# Side-chain requirements of a minibinder against an Arthromitus alkaline shock protein

The target is a putative alkaline shock protein from unclassified Candidatus Arthromitus, possibly a single domain of it.

Target sequence: MLHVKTSSGNVYYSEELIKNIVTLATMECNAVVGLANRNFREDNNNLSSGVKINLTEDKSKLNIHVFVIIKYGIKISIIANDIIHLIKDSIERFLELYINSIVVNVRGIRYEN

Starting binder sequence: MKADKSRIPRIRKVALKILEQIIEQAEGNGKKRERLKRAKNQMEGMFDEFKEFVKERGDEEDDEEDQRAFTRFVRRAIAIVAKALAELQ

Folding the sequences together gives this model.
């Protein structure tokens, strides 16, 4: 459970909630087909299995790892940069949490429509 | 793009799950929970509207206007989530 000080007081965010917000932000990127889960199946039981988070040692900032499947034909660096900006925007503005690092891991590339 | 259409059900599930989690955190505050339930209803209605938009355009076009409409739709979903998060404060 993450503790955050907001403009109106202290708010506790569950890890699952933060992961789901990261998932939603990542999916705003049009080049993202989806986030990787264990079996690469429909999101039956674990909507955020492609996101890992942890705190820095001083517990002040978030480290975020996302695992994505992306479309073929677009530079990976461009897609990763877009994802990073979308996640930063959602986490820092909406949750008022601080981010130490965001890592985008490309687990696969899909070329079929 | 066809990938945008196929992502809609997944985005809907994630967005609604987030709102459900926010509503759970408002336990014990009936007025706040009612406002948050209205946000969830707004989200559901927005997805219904977008589903009709996609249906009317069919699968024939994947132009720049369709991509912009999809982007605005996802941004609206994120805005509803952001407002719901602010209500928790």
């Amino acid at each position: 459970m993450l503790h955050v000080k907001t403009s109106s007081g202290n708010v506790y965010y569950s890890e699952e909630l933060i992961k789901n917000i990261v998932t939603l932000a990542t999916m705003e990127c049009n080049a993202v087909v989806g986030l990787a889960n264990r079996n690469f199946r429909e999101d039956n039981n674990n909507l955020s299995s492609g996101v890992k988070i942890n705190l820095t040692e001083d517990k002040s900032k978030l480290n975020i790892h996302v695992f994505v499947i992306i479309k073929y034909g677009i530079k990976i660096s461009i897609i990763a940069n877009d994802i990073i900006h979308l996640i930063k925007d959602s986490i820092e503005r909406f949750l008022e949490l601080y981010i130490n690092s965001i890592v985008v891991n490309v687990r696969g590339i899909r070329y079929e429509n | 793009m066809k990938a945008d259409k196929s992502r809609i059900p997944r985005i809907r599930k994630v967005a609604l799950k987030i709102l459900e989690q926010i509503i759970e955190q408002a336990e014990g505050n009936g007025k706040k929970r009612e406002r948050l339930k209205r946000a969830k209803n707004q989200m559901e209605g927005m997805f219904d509207e977008f589903k009709e938009f996609v249906k009317e355009r069919g699968d024939e076009e994947d132009d720049e206007e369709d991509q912009r409409a999809f982007t605005r739709f996802v941004r609206r979903a994120i805005a509803i989530v952001a407002k719901a998060l602010a209500e928790l404060q």

All structures here are computer models, and every effect on binding is predicted from them rather than measured.

## The two ends of the interface

The first variant mutates binder Arg7 to Gln and Ala82 to Met, and is expected to reduce affinity. Arg7, in helix 1, hydrogen-bonds to target Asn30 and the Met27 backbone, whereas the shorter Gln engages only target Val33. In helix 3, Met82 keeps target Phe94 and adds Ser90, but binder Ile78 loses its own contact with Phe94. Either mutation could be responsible, and the starting design remains the parent sequence.

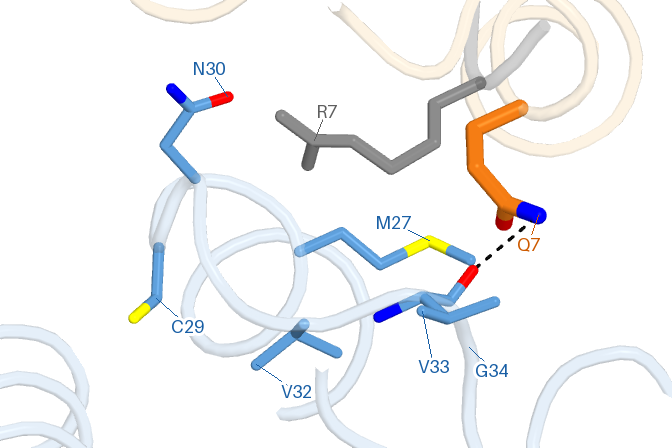
Arg7 to Gln near target Met27, Asn30 and Val33, with the old side chain gray, the new one orange and target residues blue. Each close-up shows one of several predicted models, with close polar atoms joined by dashes; the discussion ignores those that don't recur across predictions.

Mutating Arg10 to Lys and Gln89 to Lys is expected to enhance affinity. Lys10 keeps its packing against target Met27, exchanges a backbone hydrogen bond to Leu35 for one to Val33, and forms a salt bridge with Glu42. At the binder's C-terminus, Lys89 leaves target Thr6, Ser8 and Val11 for Glu96 and the Phe94 backbone. Pairing with these acidic loop residues plausibly explains the gain, and both mutations enter the parent sequence.

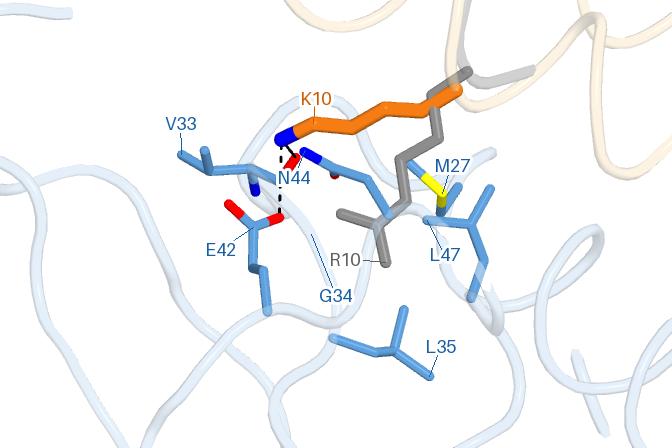
Arg10 to Lys beside target Met27, Val33 and Glu42.

## Helix 3 opposite target Leu24 and Glu28

With Phe70 to Trp and Ile78 to Leu, the next variant is expected to enhance affinity. Phe70 only grazes target Asn30, while Trp packs against it and hydrogen-bonds to the Met27 backbone, which a phenyl ring cannot do. Leu78 retains target Leu24 and Phe94 and trades Glu28 for Ala25, an entirely nonpolar setting that should suit it. The contributions cannot be separated, and both are carried forward into the parent sequence.

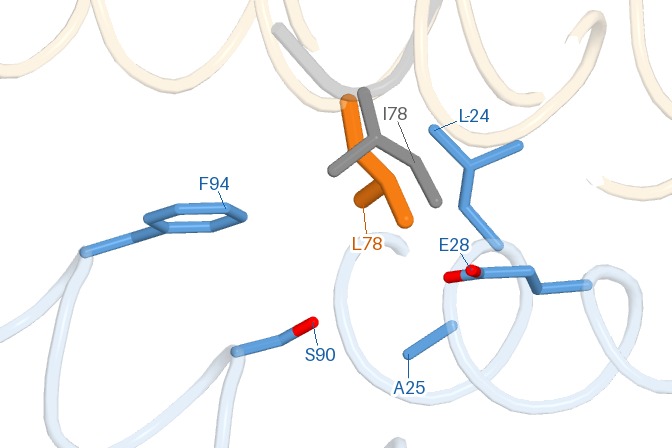
Ile78 to Leu among target Leu24, Ala25, Glu28 and Phe94.

Thr71 to Arg together with Arg75 to Ser is expected to leave affinity about the same. The backbone hydrogen bond from Thr71 and the salt bridge from Arg75, both to target Glu28, disappear, while Arg71 pairs with target Asp82. One ion pair may compensate for the other. The parent sequence is kept.

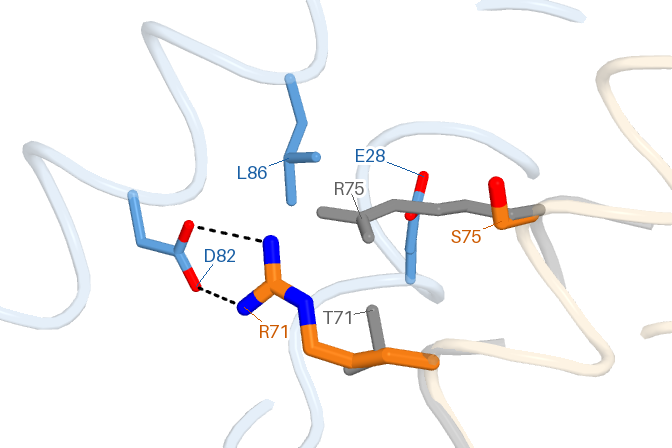
Thr71 to Arg and Arg75 to Ser near target Glu28 and Asp82.

## The paired faces of helices 1 and 3

A variant carrying Arg7 to Ile and Ile18 to Phe is expected to reduce affinity greatly. Ile7 cannot reproduce the arginine's hydrogen bonds to target Asn30 and Val32, and touches Leu47 instead. Phe18 retains target Leu17, Asn20 and Ile21 but loses Leu24, perhaps because a rigid ring fits this surface less well. Neither mutation is adopted.

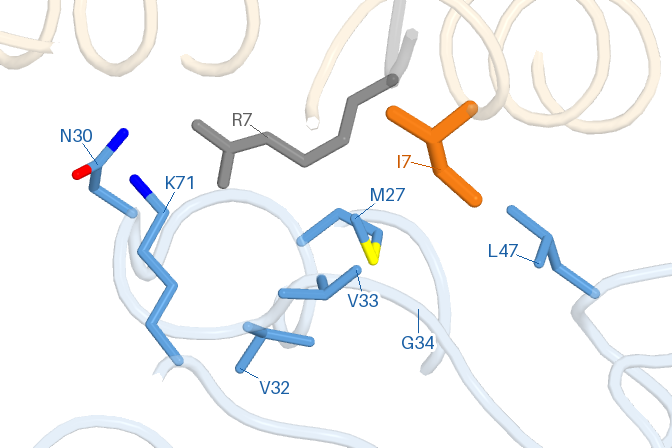
Arg7 to Ile with target Asn30, Val32, Val33 and Leu47.

Reduced affinity is also expected from Ala3 to Met with Val74 to Ser. Met3 gives up target Glu112 and only brushes Asn30 and Lys71. Val74 covers target Leu24, Met27 and Glu28, but the small, polar Ser keeps only Glu28, and binder Trp70 and Thr71 lose their backbone hydrogen bonds. Lost nonpolar packing is a likely cause, and the parent sequence stands.

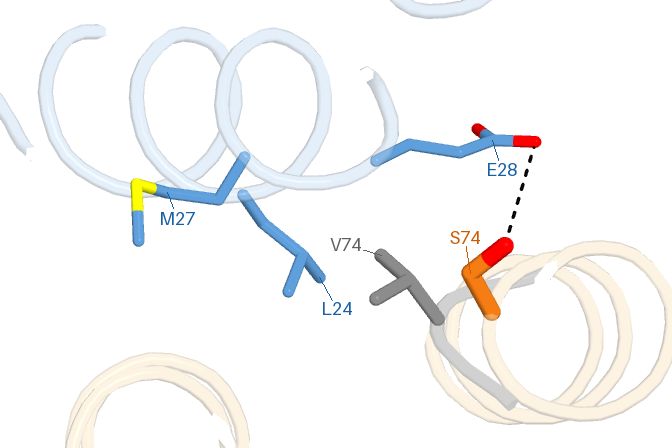
Val74 to Ser facing target Leu24, Met27 and Glu28.

Combining Ile18 to Tyr with Leu78 to Glu is expected to reduce affinity sharply, and the variant is discarded. It has no reliable modelled binding position, so its contacts cannot be read. In the parent sequence both residues pack against target Leu24, and a carboxylate or a bulky phenol could plausibly disrupt that hydrophobic patch.

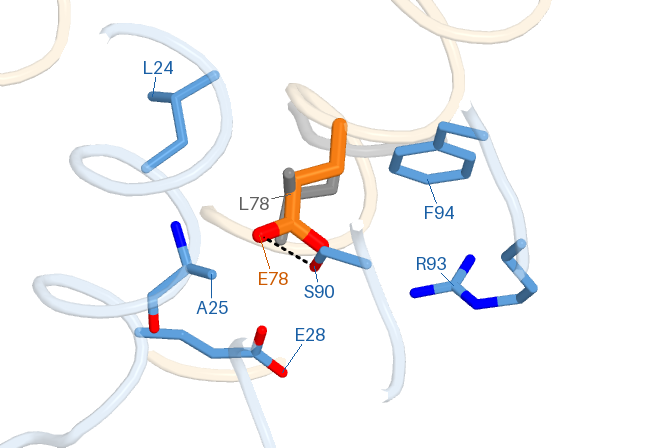
Leu78 to Glu with target Leu24, Ala25, Glu28 and Phe94.

Little change in affinity is expected when Lys10 is mutated to Ala and Gln21 to Glu. Ala10 gives up the salt bridge to target Glu42 but packs against Asn44 and Leu47. Glu21 keeps target Leu17 while losing Glu16 and the hydrogen bond to Asn20. The Glu42 pairing thus appears dispensable, although the parent sequence retains it.

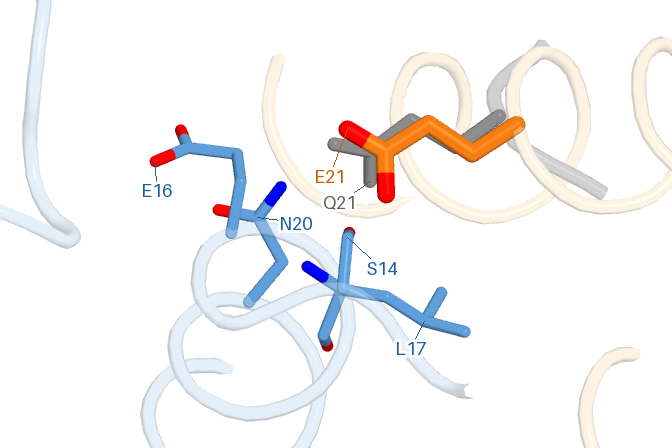
Gln21 to Glu near target Glu16, Leu17 and Asn20.

Ile11 to Trp with Ala82 to Val is expected to reduce affinity. Trp11 keeps target Met27 and adds packing and a backbone hydrogen bond at Leu24, and Val82 still meets target Phe94. However, binder Arg7 loses its contacts with target Met27, Val32 and Val33, possibly displaced by the indole one turn away. The parent sequence is unchanged.

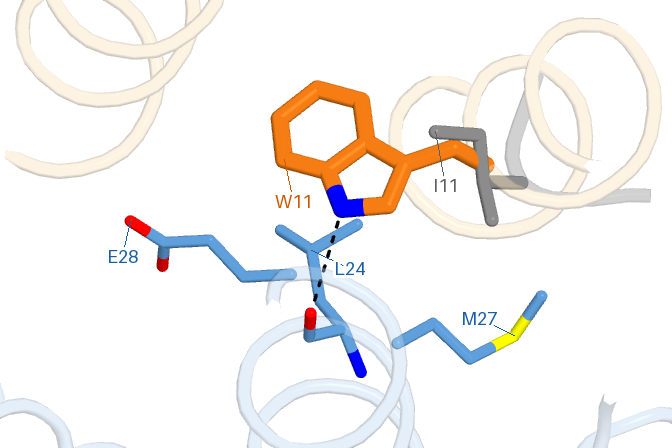
Ile11 to Trp against target Leu24, Met27 and Glu28.

Mutation of Trp70 to Leu and Leu78 to His is expected to reduce affinity. Leu70 makes no lasting contact, forfeiting target Asn30 and the Met27 hydrogen bond. His78 hydrogen-bonds to target Glu28 and the Leu24 backbone but leaves Ala25 and Phe94. These polar bonds seem not to repay the combined losses, and the variant is set aside.

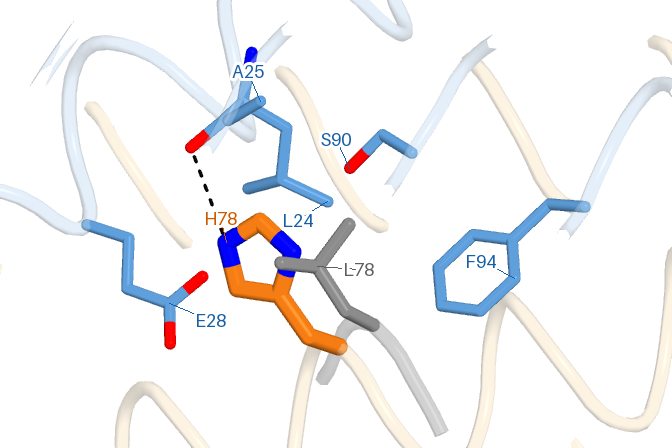
Leu78 to His among target Leu24, Ala25, Glu28 and Phe94.

The pairing of Arg7 to His and Ile11 to Gly is likewise expected to reduce affinity. Of the arginine's contacts, His7 preserves only the hydrogen bond to the target Val32 backbone. Gly11 has no side chain to cover target Met27 and may also loosen helix 1. Both original residues stay.

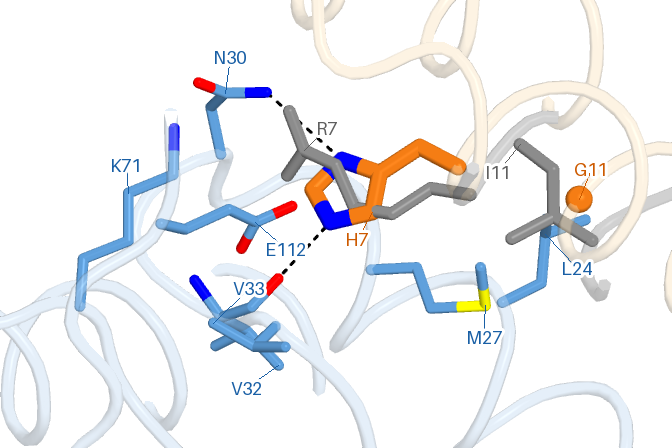
Arg7 to His and Ile11 to Gly near target Met27, Asn30 and Val32.

## The rim and the adjoining helical surface

Affinity is expected to hold roughly steady with Gln25 to Ser and Ala77 to Val. Ser25 loses the hydrogen bond to the target Tyr12 backbone, while Val77 turns a glancing contact with target Leu24 into packing. The effects may be small or may cancel, and the parent sequence is retained.

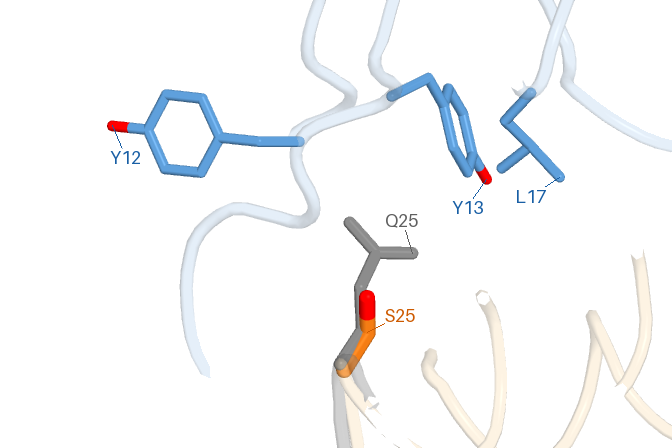
Gln25 to Ser near target Tyr12, Tyr13 and Leu17.

For Ile22 to Tyr with Arg75 to Tyr, a large reduction in affinity is expected, and the variant is dropped. No dependable complex emerges, so contacts offer no explanation. In the parent sequence Ile22 scarcely reaches target Leu17, and Arg75 pairs with target Glu28. Because the Ser75 variant tolerates losing that pair, aromatic bulk or disturbed binder folding seems a likelier cause.

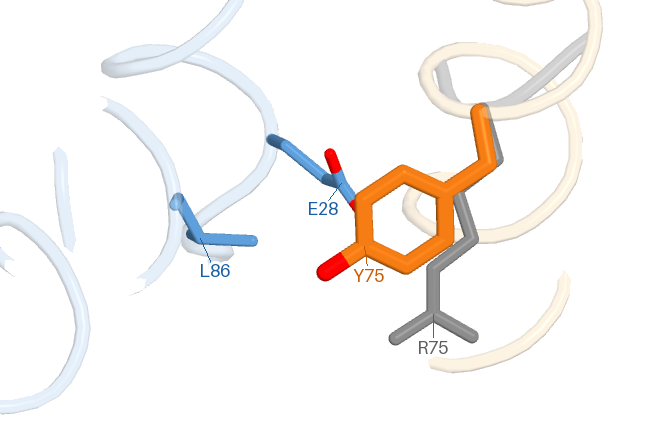
Arg75 to Tyr near target Glu28 and Leu86, with the variant laid onto the pose of the parent sequence.

Asp4 to Thr and Val74 to Ile are together expected to have little effect on affinity. Thr4 loses only a marginal contact with target Asn30. Ile74 covers target Leu24, Met27 and Glu28 just as Val does, suggesting that either branched hydrophobe serves. The parent sequence stays as it is.

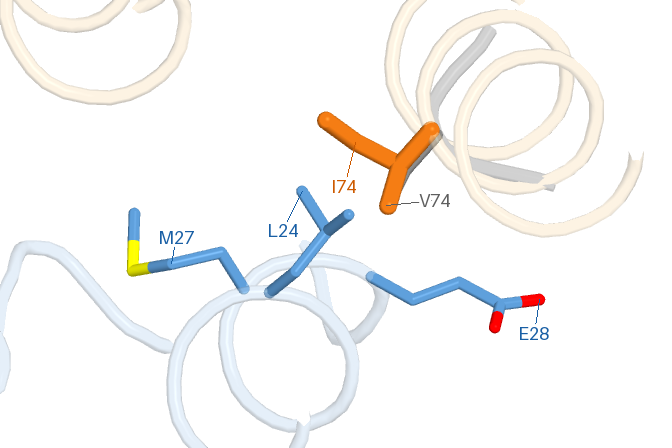
Val74 to Ile against target Leu24, Met27 and Glu28.

A variant with Ala3 to Tyr and Glu61 to Gln is expected to be about neutral for affinity. Tyr3 keeps target Glu112 and extends to Val33 and Lys71, while binder loop position 61 has no stable contact in either form. Extra packing at this edge apparently adds little, and neither mutation is kept.

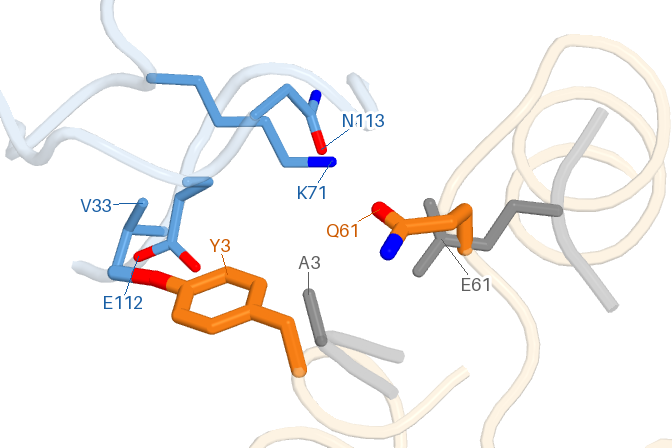
Ala3 to Tyr and Glu61 to Gln, with target Val33, Lys71 and Glu112.

Val14 to Met with Val74 to Lys is expected to reduce affinity. Met14 meets the same target residues as Val: Asn20, Thr23 and Leu47. Lys74 hydrogen-bonds to target Asn30 and the Met27 backbone but no longer packs on Leu24 or Met27, and binder Arg7 loses its bonds to Asn30. As with Ser74, a polar residue seems ill suited here, and the variant is not adopted.

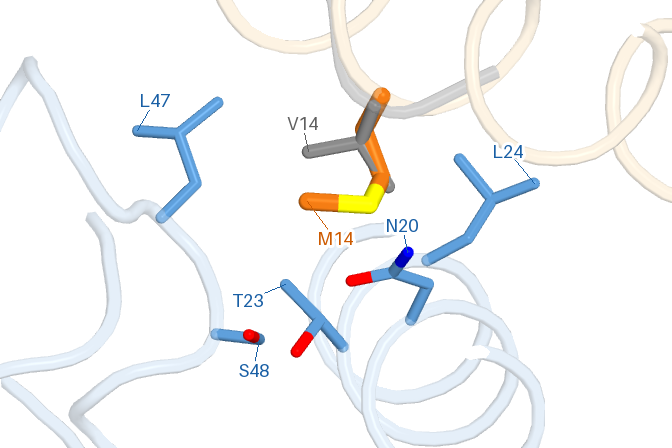
Val14 to Met beside target Asn20, Thr23 and Leu47.

## What the target asks of a binder

The best design carries Arg10 to Lys, Phe70 to Trp, Ile78 to Leu and Gln89 to Lys. Its interface is modelled with confidence, and its predicted affinity is far above that of the starting design.

Final binder sequence: MKADKSRIPKIRKVALKILEQIIEQAEGNGKKRERLKRAKNQMEGMFDEFKEFVKERGDEEDDEEDQRAWTRFVRRALAIVAKALAELK

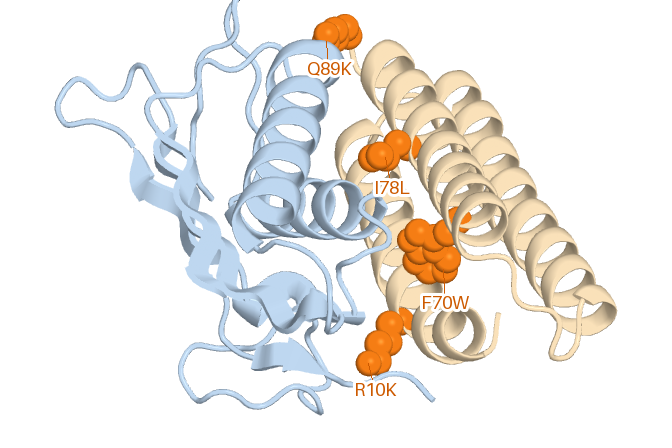
The final complex, with the target pale blue, the binder pale orange and the mutated side chains as orange spheres.

Because every variant carries two mutations, preferences at single positions are inferences. The predictions favor an aliphatic core of binder Ile11, Val14, Ile18, Val or Ile at 74, and Leu78, laid over the target surface formed by Ile21, Leu24, Met27 and Phe94, with a small Ala82 alongside. Around this core they favor Arg7 and Trp70, which donate hydrogen bonds to the target stretch from Met27 to Val32, and Lys89 opposite target Glu96. Binder positions 3, 4, 10, 21, 25 and 61 appear more permissive, as does exchanging the salt bridge at 75 for one at 71.

The predictions disfavor shortening Arg7 or Trp70, placing polar or charged residues at 74 or 78, enlarging Ala82, and replacing Ile11 with Gly or Trp. The largest predicted losses accompany aromatic rings at position 18, or at 22 and 75 together.